The target is a bacterial DUF4160 domain-containing protein, possibly just one domain of it.

Target sequence: MVAYKWEAGGSMPTIRRFANCKIAIYADDHLPPHFHIEGRGFRALVEIETLEVRAGDIRRAAEALEWAASNRDLLRAEWNRIVRRD

Starting minibinder: AIEELRRAEPAFEEVRVPSNKEIMKAVIIKVEIRELERAGEPGGPERIRRLREELAVVERRLARLSPISDPREARLQAAQRAVRRAERAAQ

In silico complex, binder last:
Amino acid sequence: MVAYKWEAGGSMPTIRRFANCKIAIYADDHLPPHFHIEGRGFRALVEIETLEVRAGDIRRAAEALEWAASNRDLLRAEWNRIVRRD
Amino acid sequence: AIEELRRAEPAFEEVRVPSNKEIMKAVIIKVEIRELERAGEPGGPERIRRLREELAVVERRLARLSPISDPREARLQAAQRAVRRAERAAQ
């Protein structure tokens, strides 16, 4: 059984899983609102509002980024909930 | 950790920075096309046509800028090319 995207109540910062990576937001982040893309052998740091890649490699992250670009409001809300505790 | 990532980025600037930029362009174009298709407004089909032309340019540039750096990905792509070659030869 591989149903990781429904792990409510866990301490995992996972926002959404894709075939080869996940989007995550961590509570201890210090920079403008951003999210992480984490996959096997790659990772990237992307600002929510601008979609600027601050660090890392997005060559294998197009699906995750397409979702993120269409869901900025959700990412902004999740960042506020996780980082700001709103 | 941020300092280390910034140092790594300059080391790959000639390849990775252009690839990240072109990848993001393609993402934004695809999302815009999807939004226009959903909205169905007058003039949408013409804008979609122009965006598809732009996307084709970006994807051709990506094919030139995206060297395979992951051995597993390289093997997968090589296998996919071999399958396509065999399919063309069978036609």

Nothing here was measured: all structures and all effects on binding are a model's predictions.

Problem: With the starting binder as the baseline, what does E9→K in its first helix do?

Solution: Predicted binding is essentially unchanged. The pose shifts, but neither side chain keeps hold of the target, so the charge reversal has no steady partner to affect.

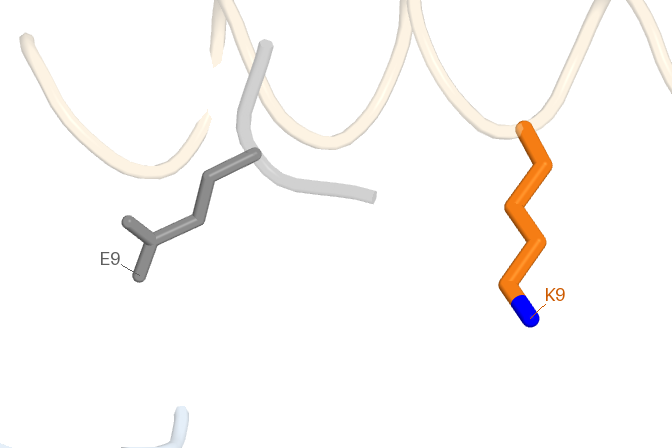
E9→K, with the old binder overlaid on the new pose: old side chain gray, new orange, and no target residue (blue when shown) near enough to draw. Throughout, dashed lines are the polar contacts of just the one model drawn; the text counts only contacts that most of the models share.

Problem: How does L5→G, early in the first helix, fare?

Solution: Predicted binding stays level. Neither residue engages the target. In a shifted pose, binder P10 meets target Y26 while binder E9 nears the like-charged target D28, effects that may cancel.

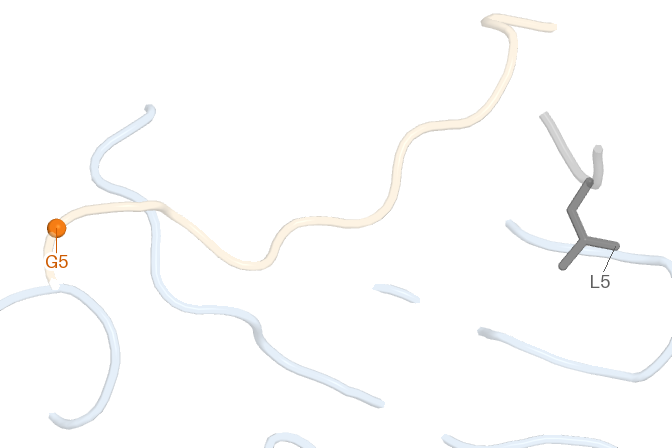
L5→G, with the old binder overlaid on the new pose and no target residue nearby.

Problem: What follows from I68→R in the binder's second helix?

Solution: The mutant is expected to bind about as well as the baseline. The pose moves, but arginine, like isoleucine, finds no lasting partner.

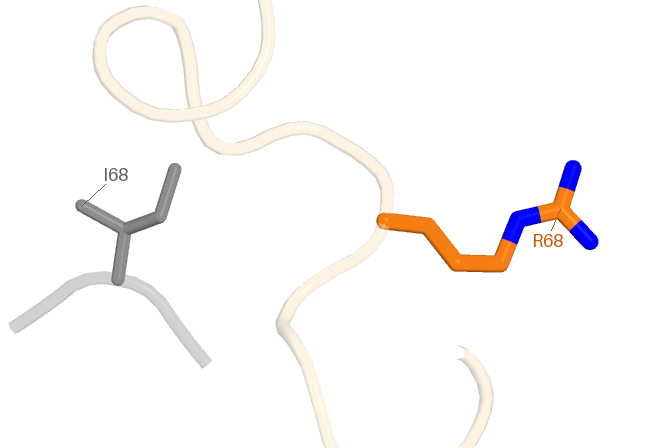
I68→R, with the old binder overlaid on the new pose and no target residue in range.

Problem: Does E73→M, also in the second helix, alter binding?

Solution: Predicted binding is about the same. Neither side chain settles against the target, although the pose shifts. The starting design remains the baseline.

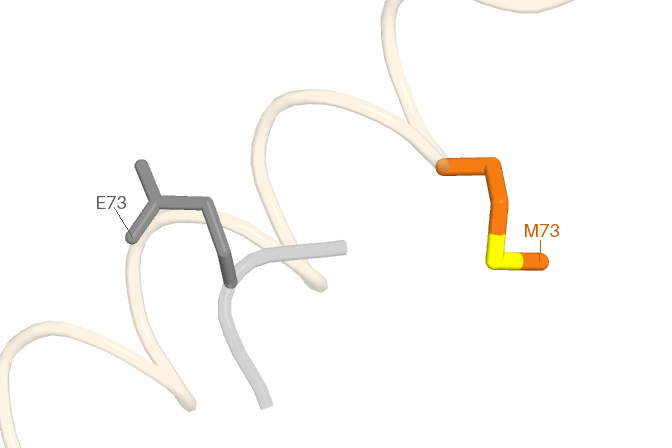
E73→M, with the old binder overlaid on the new pose and no target residue close by.

Problem: What happens with N20→Y/V31→F/P67→W, spanning both helices?

Solution: Predicted binding is greatly reduced, and no reliable pose emerges. In the baseline, N20 hydrogen-bonds to the backbone of target G56 and I58, V31 rests against target E66, and the P67 backbone hydrogen-bonds to target R59. Aromatic rings may crowd these sites, but no single mutation can be blamed.

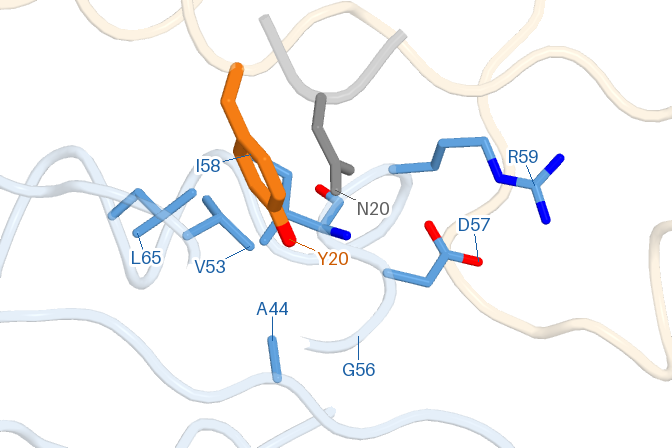
N20→Y, overlaid on the earlier pose, near target residues including G56, D57, I58 and R59.

Problem: How does R16→N/K30→H/D70→Y compare with the baseline?

Solution: It is expected to be a weaker binder. The pose shifts, and the salt bridge from K30 to target E66 becomes a hydrogen bond from histidine, which is shorter and mostly neutral. Positions 16 and 70 make no steady contact before or after, so the lost charge pairing is a plausible, unisolated cause.

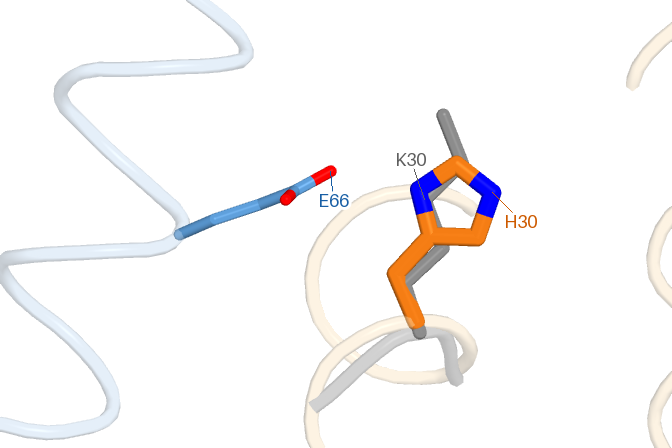
K30→H beside target E66.

Problem: What is the effect of N20→M/I23→Q/M24→Y, clustered in the first helix?

Solution: It is predicted to impair binding severely, leaving the pose uncertain. Baseline I23 lies against target I58 and R59, and M24 against the hydrophobic target residues L51, I58 and L65. The mutant probably disturbs this packing while removing the amide with which N20 grips the target backbone.

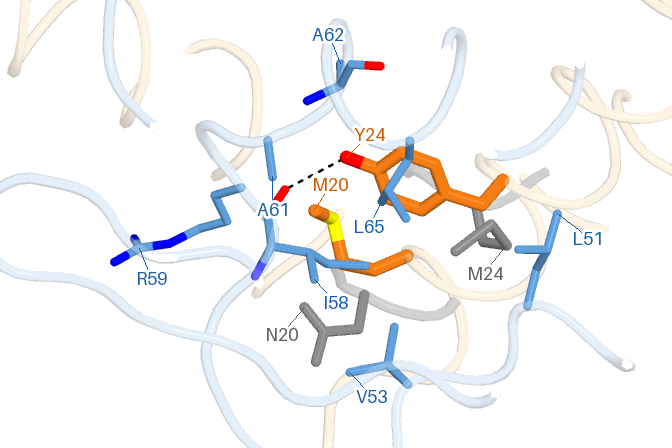
M24→Y and N20→M among target residues including L51, V53, I58 and L65.

Problem: What does K30→H/V31→F/R72→H do?

Solution: Predicted binding falls sharply, with no dependable pose. Binder K30 and V31 both meet target E66 in the baseline, while R72 has no regular partner. Losing charge and adding bulk at the same target helix may be too much together.

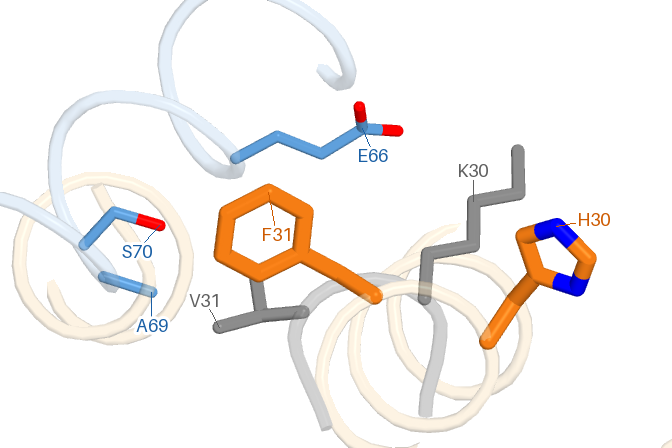
V31→F and K30→H, overlaid on the earlier pose, with target E66, A69 and S70.

Problem: How does L5→M/V31→L/D70→S fare?

Solution: Predicted binding is reduced. As the pose shifts, position 31 leaves target E66 for A69 and S70, and binder R34 gains a hydrogen bond to target S70. Binder positions 5 and 70 stay out of contact. The longer leucine may displace the helix, though it is not tested alone.

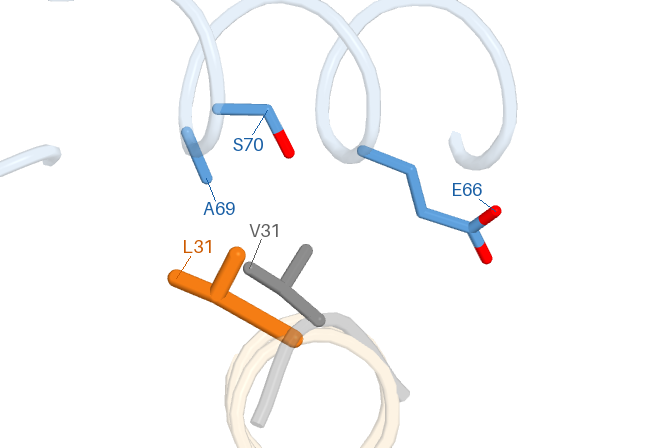
V31→L with target E66, A69 and S70.

Problem: What comes of E9→P/R16→Q/N20→A, all in the first helix?

Solution: This mutant is predicted to impair binding. In a shifted pose, P9 meets target Y26 and H36, and Q16 grazes target V53. Alanine at 20 still touches target I58 but cannot make asparagine's hydrogen bonds to the target backbone, and binder M24 loses I58. The new contacts apparently fail to compensate.

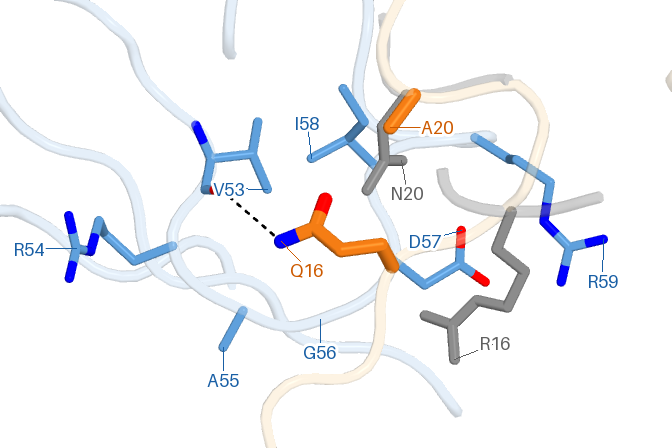
N20→A and R16→Q beside target residues V53 through R59.

Problem: What does I23→T, midway along the first helix, do?

Solution: It is expected to be a much stronger binder and becomes the baseline. Threonine, smaller and more polar but still β-branched, keeps the contact with target I58 and releases target R59. The pose shifts, and R59 now lies against binder F12 and forms a salt bridge with binder E73, although E73 also approaches the like-charged target D57. Trimming position 23 may let R59 reach better partners.

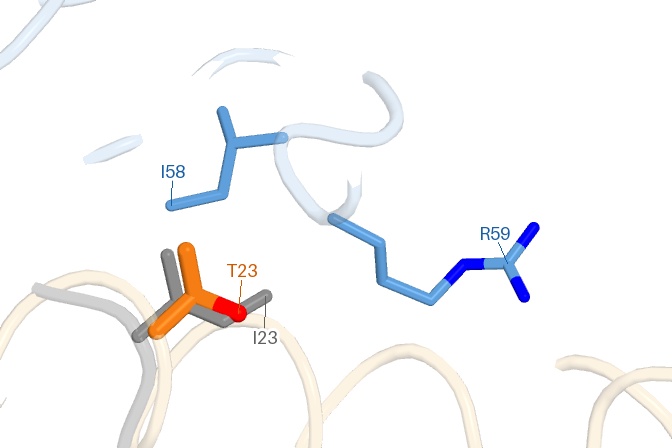
I23→T with target I58 and R59.

Problem: On this baseline, how does R16→M/K21→P/E41→S fare?

Solution: Predicted binding is greatly reduced, and the model cannot place the binder with confidence. In the baseline, R16 now lies along target G56 and D57 and hydrogen-bonds to the G56 backbone. Neither K21 nor the loop residue E41 holds the target, but proline at 21 could kink the helix right beside N20.

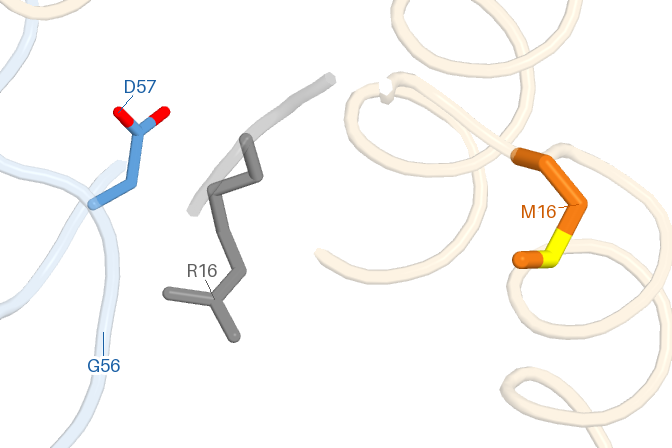
R16→M, overlaid on the earlier pose, with target G56 and D57.

Problem: What about R16→M/E32→R/P71→A?

Solution: Predicted binding is improved, and all three mutations enter the baseline. Methionine gives up the hydrogen bond but stays against target G56 and D57, while binder S69 gains packing with target R59. Positions 32 and 71 remain out of contact, though alanine might steady the second helix. Credit cannot be divided, but R16→M is evidently tolerated, which strengthens the suspicion that proline caused the previous loss.

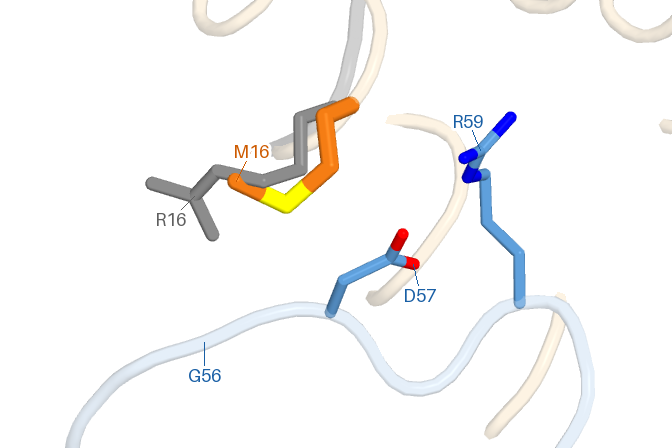
R16→M with target G56, D57 and R59.

Problem: What does M16→Y do at that same position?

Solution: The mutant is expected to be a much weaker binder. Tyrosine touches target G56 and D57 just as methionine does, so the contacts do not explain the drop. A rigid ring may suit this loop less well than a flexible chain.

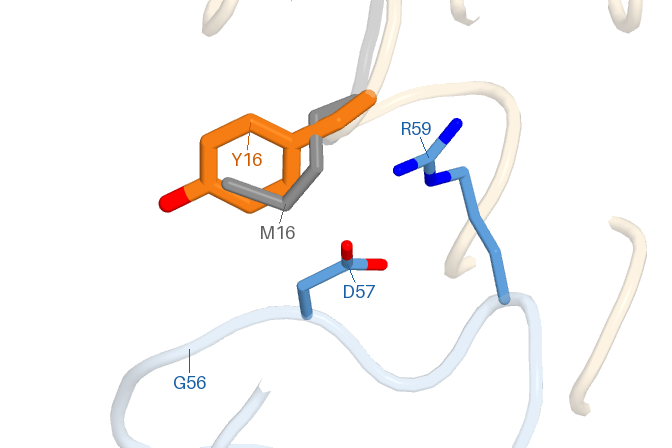
M16→Y with target G56, D57 and R59.

Problem: How does R34→H, later in the first helix, affect binding?

Solution: Predicted binding is essentially unchanged, and the baseline stands. The salt bridge to target E66 disappears with no contact replacing it. It seems dispensable, perhaps because binder K30 also pairs with E66.

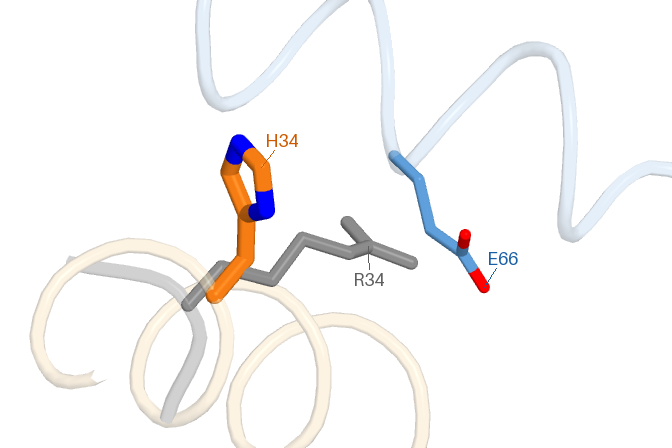
R34→H near target E66.

Problem: What follows from S69→Q in the second helix?

Solution: Predicted binding holds steady, so serine stays. The longer glutamine still rests on target R59 but moves its hydrogen bond from R59 to target D57. Binder F12 and S19 lose their contact with R59, in what looks like an even trade.

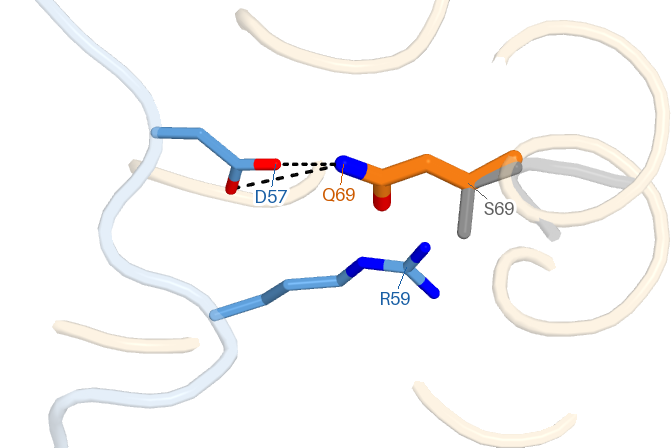
S69→Q with target D57 and R59.

Problem: What is the effect of V27→S/K30→V/S69→I?

Solution: It is predicted to impair binding heavily. V27 lies against target A62, L65 and E66, whereas serine retains only L65. V30 cannot form a salt bridge and merely brushes target E66, and I69 loses the hydrogen bond to target R59, scarcely reaching it. The pose shifts, binder F12 and S19 leave R59, and M16 leaves target G56. These losses probably add up.

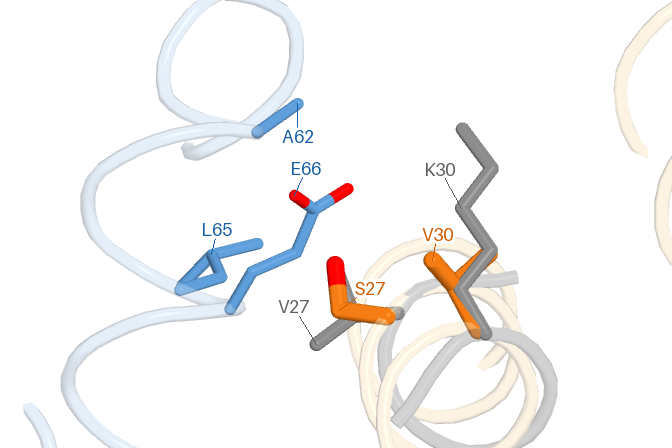
V27→S and K30→V with target A62, L65 and E66.

The best design overall carries R16→M/I23→T/E32→R/P71→A. It has a confidently modelled interface and is expected to be a much stronger binder than the start.

Final sequence: AIEELRRAEPAFEEVMVPSNKETMKAVIIKVRIRELERAGEPGGPERIRRLREELAVVERRLARLSPISDAREARLQAAQRAVRRAERAAQ

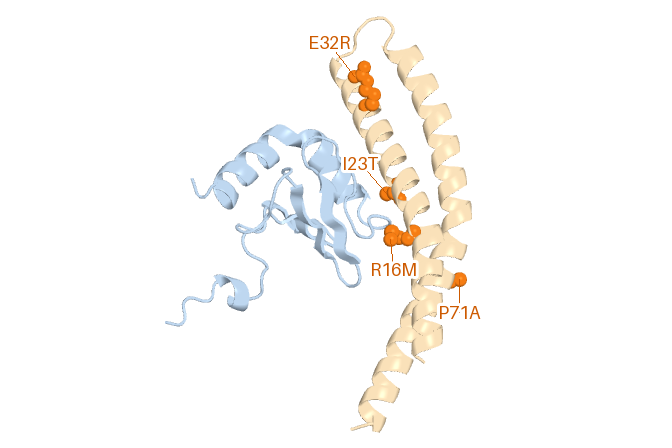
The final complex, with the target pale blue, the binder pale orange and the side chains that differ from the start as orange spheres.

The predictions favor a binder that fits closely along the target's G56–R60 loop and the following helix. At the loop, they favor a flexible methionine at binder position 16, asparagine at 20 to hydrogen-bond with the backbone, and threonine at 23, the clearest single gain. Target R59 is then surrounded by binder F12, S19 and a polar residue at 69, with the acidic D70 and E73 supplying salt bridges. Hydrophobic M24 and V27 cover the target patch around L51, I58, A62 and L65, while a compact V31 and a positive K30 meet target E66. Binder R34 appears optional.

The predictions disfavor tyrosine at 16. Less certainly, because these mutations come in groups, they also disfavor replacing N20, putting an aromatic ring at 24, making 27 small and polar, removing the charge at 30, enlarging 31, or placing proline within the helix at 21.